# Minibinder variants against an Actinoplanes anti-sigma factor antagonist

The target was an anti-sigma factor antagonist from Actinoplanes.

Target sequence: MHVVSTPIYEIDSDVSPAGVLRVRLAGDFDMSVATELSESLVASARTPGVDRVVVDLEHTKFLDSHGLAALIAGFDAAVQEGRSFTVANAHGMVRQVLDITGLAEVLIAP

Starting binder sequence: MVEFIKEGLKKYPDNEELKKQIEIWLDLYDKIEERGVKNPKILNWLFRFGERLVKEIEELDNN

Here is the predicted structure of the unmutated complex.
Amino acid sequence: MHVVSTPIYEIDSDVSPAGVLRVRLAGDFDMSVATELSESLVASARTPGVDRVVVDLEHTKFLDSHGLAALIAGFDAAVQEGRSFTVANAHGMVRQVLDITGLAEVLIAP
Amino acid sequence: MVEFIKEGLKKYPDNEELKKQIEIWLDLYDKIEERGVKNPKILNWLFRFGERLVKEIEELDNN
Repeated sequence: MHVVSTPIYEIDSDVSPAGVLRVRLAGDFDMSVATELSESLVASARTPGVDRVVVDLEHTKFLDSHGLAALIAGFDAAVQEGRSFTVANAHGMVRQVLDITGLAEVLIAP
Repeated sequence: MVEFIKEGLKKYPDNEELKKQIEIWLDLYDKIEERGVKNPKILNWLFRFGERLVKEIEELDNN
């Protein structure tokens, strides 16, 4: 049997000419990666020249309370810098947890 | 509010959906407090989430 090696998670970002930093989160985000995620999102929120941070959750399969705390940390950092921070493309279980906690009203609204 | 929500976890251990929500709320409450978040939008959201949990527990108490 051949075991296919897949990444546990990936954090990838790019900046548009309009100053929008898109941070793509792929995979499973639990306690084991929560510190790295939080630090990455806070750093993204503080990136010079960026007016908006958009966290793309299209390929995010799992996000627990530790991942939610990381999103909150990024949001708080962005507000401190006078920048917007939103999430996009949440679906499945991730969208459900954002809806049931009410965090979608904070993070998804434009 | 915190103590009331914690007691809901003990009262209704077989209600898995309530248990998950309470555990999420308690964990986020602790992390927001530890980080010293003062953002009113975040604090208001956390309070309203907690209020919904209190209401749900009270409905179960009255059943």

Nothing was measured in the lab: every structure and every outcome came from computational prediction.

## The binder's loop and its flanking helices

In round 1, V37I came out ahead of the starting design in the prediction and was carried forward. Val37, in the loop between binder helices 2 and 3, had only grazed the target's Asp76. Isoleucine packed against it, and the binder's Asn39 gained a hydrogen bond to the same aspartate. The extra carbon may have seated the loop more snugly.

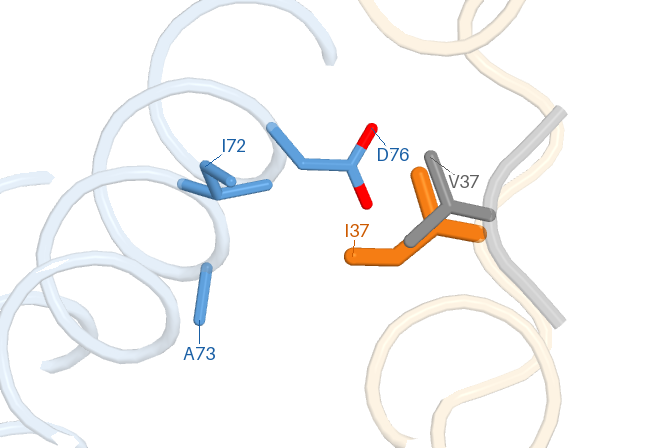
V37I beside target Ile72, Ala73 and Asp76, with the old side chain gray, the new one orange and target residues blue. Here and below, any dashes link polar atoms that lie close in one sampled model; the discussion ignores those that don't recur across predictions.

F49M, on binder helix 3, fell behind the best design so far in round 2. Methionine lay against the target's Thr101 as phenylalanine had, and the binder's Ile24 also settled onto that threonine. The contacts did not explain the loss, though a rigid ring may fit here better than a flexible chain.

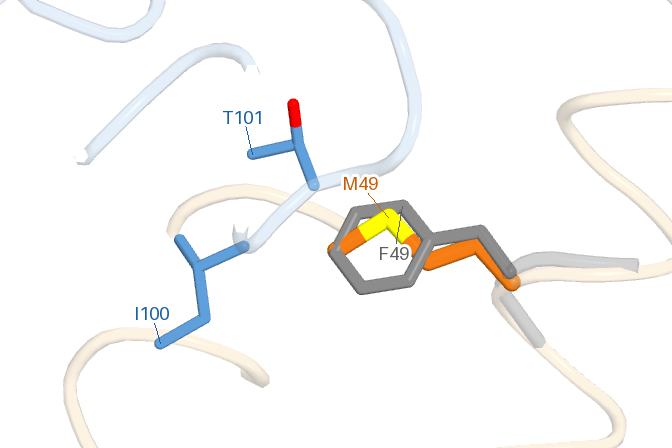
F49M with target Ile100 and Thr101.

The prediction put I24S far behind in round 3. From binder helix 2, Ile24 had lightly touched the target's Ser65, Leu68, Val97 and Thr101. Serine reached only Ser65, and the hydrogen bond from binder Asn39 to target Asp76 disappeared. A small polar side chain probably left this partly hydrophobic patch underfilled.

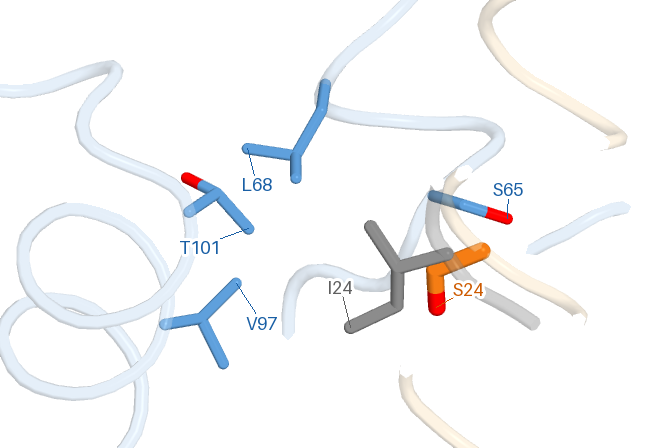
I24S among target Ser65, Leu68, Val97 and Thr101.

Round 4 tried R35M on helix 2, which finished about level and was not kept. Arginine had hydrogen-bonded to the target's Ser38 and rested on its Ala73, whereas methionine merely brushed Ala69 and Ala73. That hydrogen bond apparently added little.

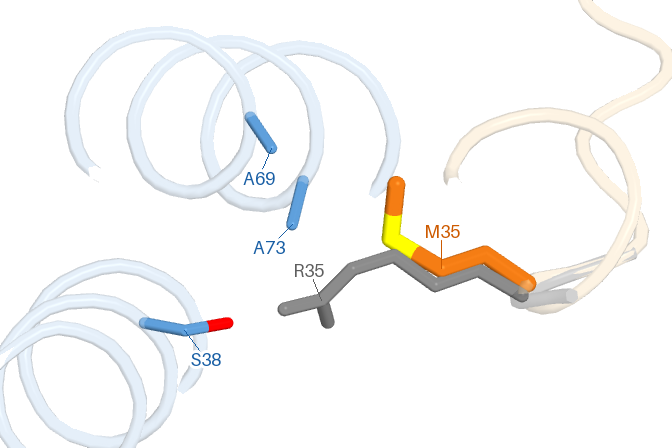
R35M near target Ser38, Ala69 and Ala73.

## Around the target's Thr101 and Asp76

F49H came out behind in round 5. Histidine preserved the packing on the target's Thr101 and added a hydrogen bond to its backbone, while binder Leu28 gained contact with target Ile72. The cost of taking a polar ring out of water may have outweighed these additions.

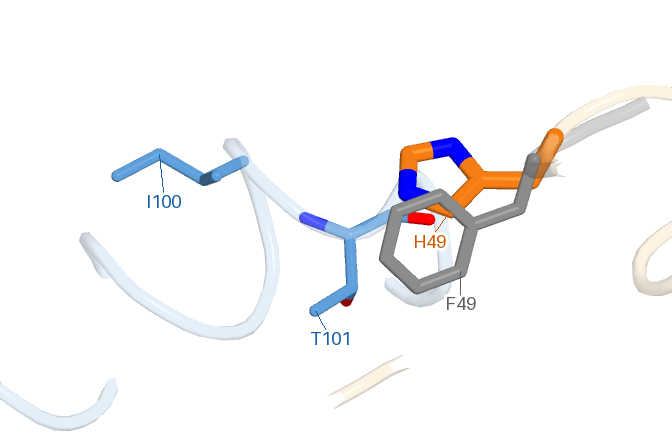
F49H alongside target Ile100 and Thr101.

In round 6, the loop edit I37N landed far behind in the prediction. Asparagine replaced isoleucine's packing on the target's Asp76 with a hydrogen bond. Elsewhere, binder Lys31 lost contact with target His66, and binder Arg35 with target Ser38 and Ala73. Nonpolar bulk in the loop may therefore have helped position helix 2.

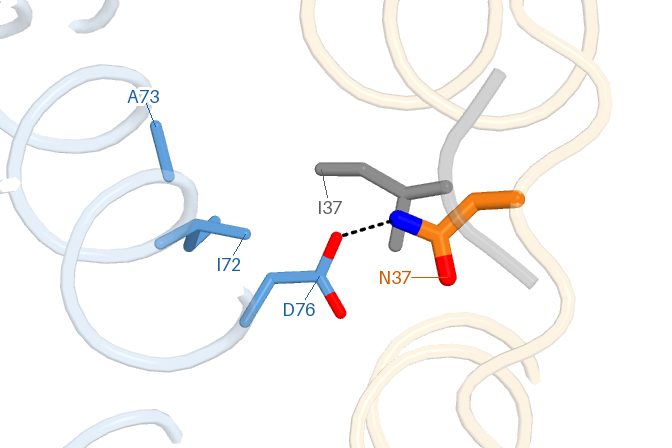
I37N with target Ile72, Ala73 and Asp76.

R52L, on helix 3, trailed by a wide margin in round 7. Arginine had hydrogen-bonded to the backbone of the target's Thr101, but leucine found no stable contact. Its side chain is shorter and cannot donate a hydrogen bond, which likely accounted for the drop.

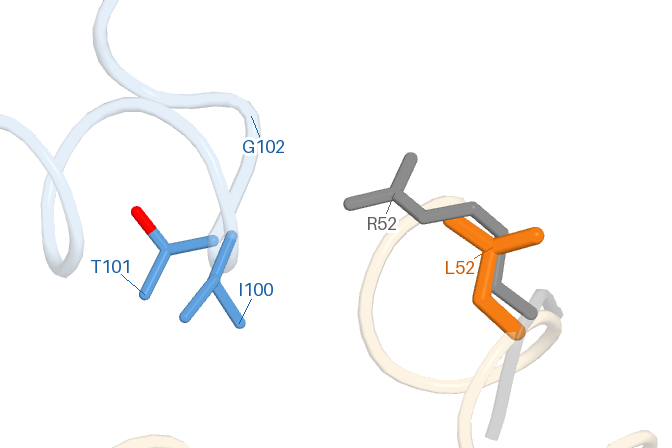
R52L near target Ile100, Thr101 and Gly102.

Round 8 brought N39L, which also came out far behind. This loop residue exchanged its hydrogen bond to the target's Asp76 for packing on neighboring Phe75. The hydrophobic contact seemingly could not replace the polar one in this design, or leucine suited the loop's shape poorly.

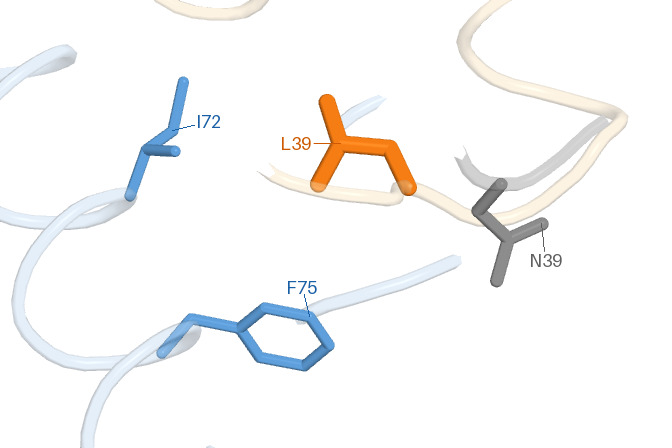
N39L by target Ile72 and Phe75, with the old binder superimposed on the new pose.

With F49V in round 9, the design dropped far behind the best design so far. Valine hardly reached the target's Thr101, where phenylalanine had packed, although binder Ile24 gained contact there. Lost reach was a plausible cause, perhaps compounded by the low helix preference of a beta-branched residue.

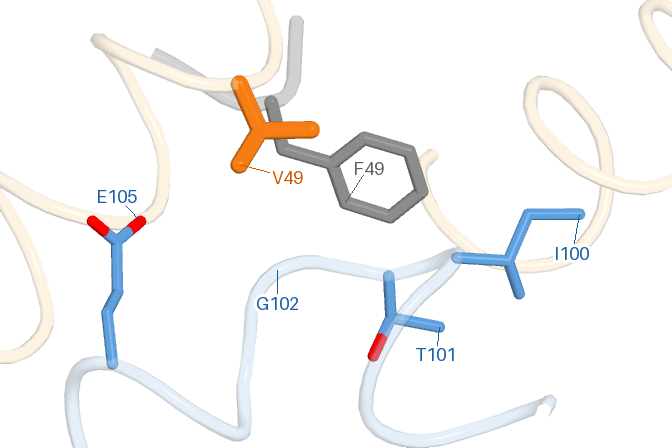
F49V with target Ile100, Thr101, Gly102 and Glu105.

## The periphery and the patch around the target's Leu103

E17D left the prediction essentially unchanged in round 10 and was set aside. Neither acidic side chain made a lasting target contact from this helix 2 position, so shortening it while keeping the charge presumably disturbed little.

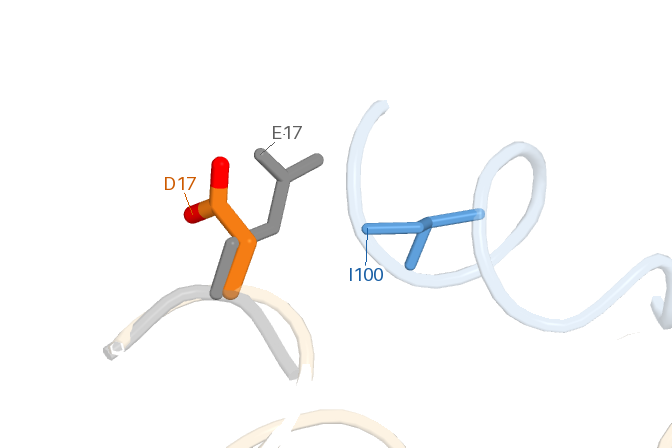
E17D and the target's Ile100.

In round 11, W45M came out ahead and joined V37I in the best design so far. On helix 3, tryptophan had packed against the target's Ile72, Gly102, Leu103 and Val106 and hydrogen-bonded to the Thr101 backbone. Methionine gave up Ile72 and that bond, lying against Thr101, Gly102, Leu103 and Val106.

The binder's Lys31, Asn39 and Lys41 also lost their respective interactions with target His66, Asp76 and Phe75. The contacts alone thus did not explain the gain, though a slimmer side chain may have let the helix settle more comfortably.

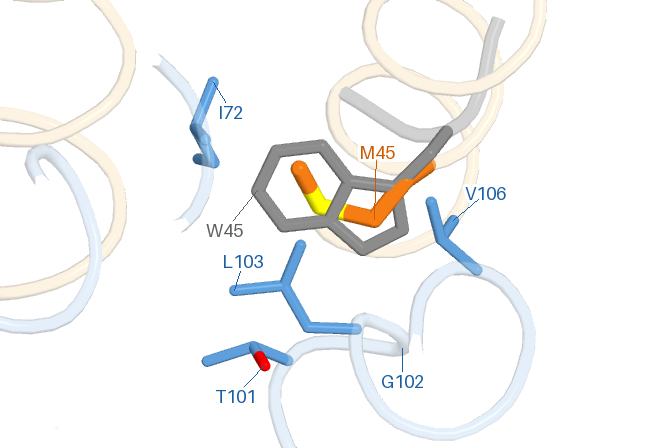
W45M among target Ile72, Thr101, Gly102, Leu103 and Val106.

M45F roughly tied with that design in round 12, and methionine stayed. Phenylalanine covered the same target residues, while binder Leu28 gained packing on target Ile72 and binder Ile42 on target Asp76. The patch appeared to accept either hydrophobic side chain, both of them smaller than tryptophan.

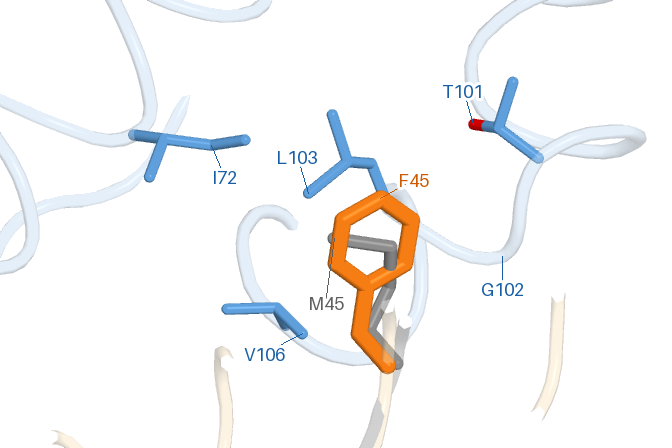
M45F with target Ile72, Thr101, Gly102, Leu103 and Val106.

## The target's Ser65 to Val79 stretch and the binder's outer surface

Round 13 saw D27R, on helix 2, come out behind. Aspartate had packed against the target's Ser65 and hydrogen-bonded to it; arginine lay across Ser65 and His66 and bonded to the histidine instead. Binder Arg35 also lost its bond to target Ser38 and sat close to target Arg46. Both the lost bonds and repulsion between positive charges may have contributed.

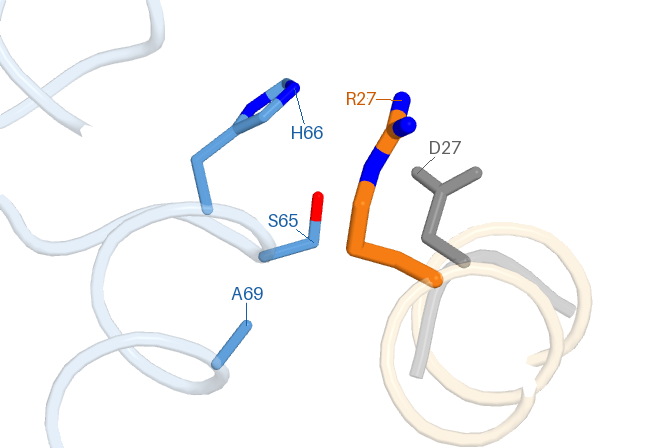
D27R beside target Ser65, His66 and Ala69.

E51M made no appreciable difference in round 14 and was not retained. Neither glutamate nor methionine steadily engaged the target from this helix 3 position, which probably explained why removing the charge mattered so little.

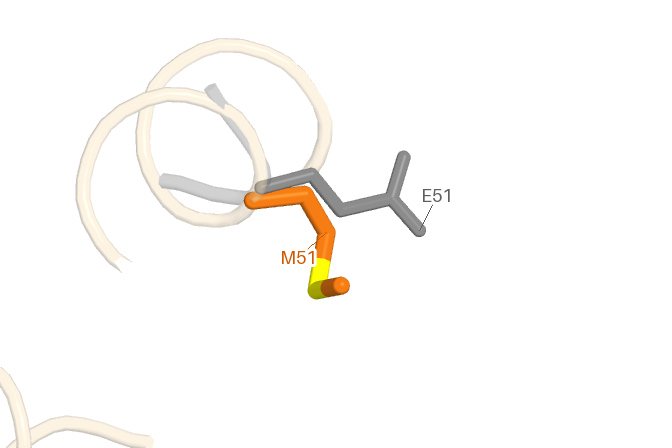
E51M, with no target residue near enough to show.

In round 15, N39H came out neither ahead nor behind, so asparagine remained. In the design carrying W45M, this loop residue only skimmed the target's Phe75, Asp76 and Val79. Histidine packed on Phe75 and Val79 without a predicted benefit. Unlike the earlier leucine, it stayed polar and had no Asp76 hydrogen bond to lose, and either difference might explain why it was tolerated.

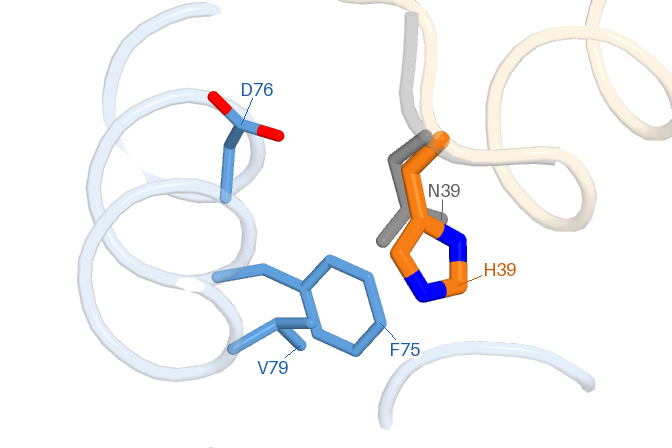
N39H near target Phe75, Asp76 and Val79.

K31S moved ahead in the prediction in round 16 and was kept. Lysine on helix 2 had rested against the target's Ala69, which serine scarcely touched, while binder Leu28 gained packing on target Ile72. A smaller residue may have eased crowding between the helices. The Leu28 contact was unlikely to be the whole reason, since it had also appeared in variants that tied or fell behind.

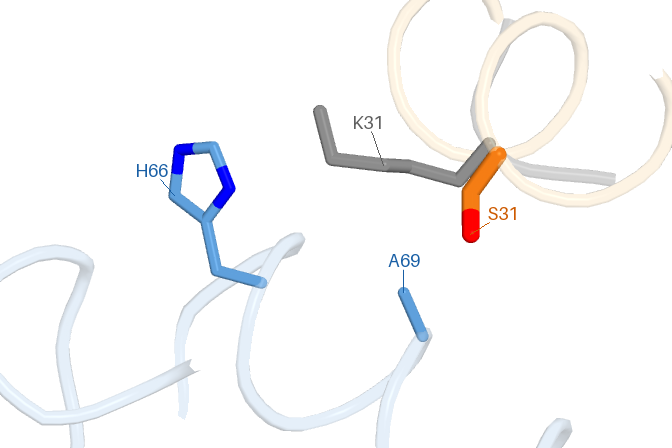
K31S with target His66 and Ala69.

## The whole interface

The best design overall carried K31S/V37I/W45M. It came out far ahead of the start, with a confidently predicted interface.

Final binder sequence: MVEFIKEGLKKYPDNEELKKQIEIWLDLYDSIEERGIKNPKILNMLFRFGERLVKEIEELDNN

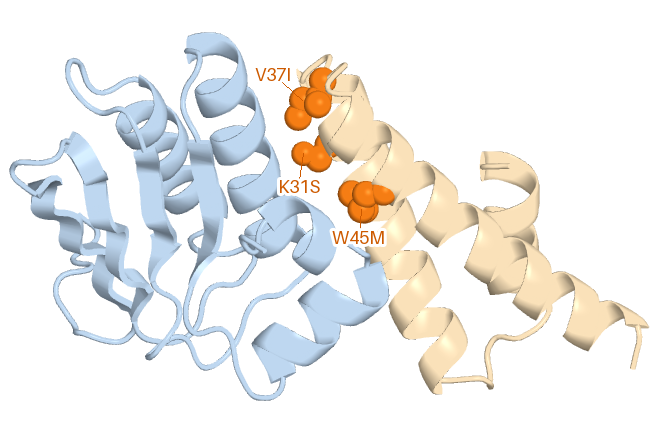
The final complex, with the target pale blue, the binder pale orange and the K31S/V37I/W45M side chains as orange spheres.

The predictions favored a hydrophobic center with polar contacts around it. Binder Leu28, Ile32 and Ile42 gathered around target Ile72, and binder Gln21 and Lys41 lay against target Ile100 and Val106, respectively, although none of these binder positions was varied.

Among the edited binder positions, the preferred side chains were isoleucine at 24 and 37, phenylalanine at 49, methionine or phenylalanine over tryptophan at 45, and small serine over lysine at 31. The favored polar residues were Asp27, bonded to target Ser65, and Arg52, bonded to the target backbone at Thr101 or, in the final design, Ile100. Binder positions 17, 35 and 51 each tolerated the one replacement tried, and 39 tolerated histidine.

The predictions argued against small polar residues at 24 or 37, methionine, histidine or especially valine at 49, arginine at 27, and leucine at 52. They also disfavored leucine at 39, at least while asparagine there bonded to target Asp76. An added hydrogen bond did not by itself signal a better design, as the edits at 37 and 49 that traded nonpolar character for one both came out behind.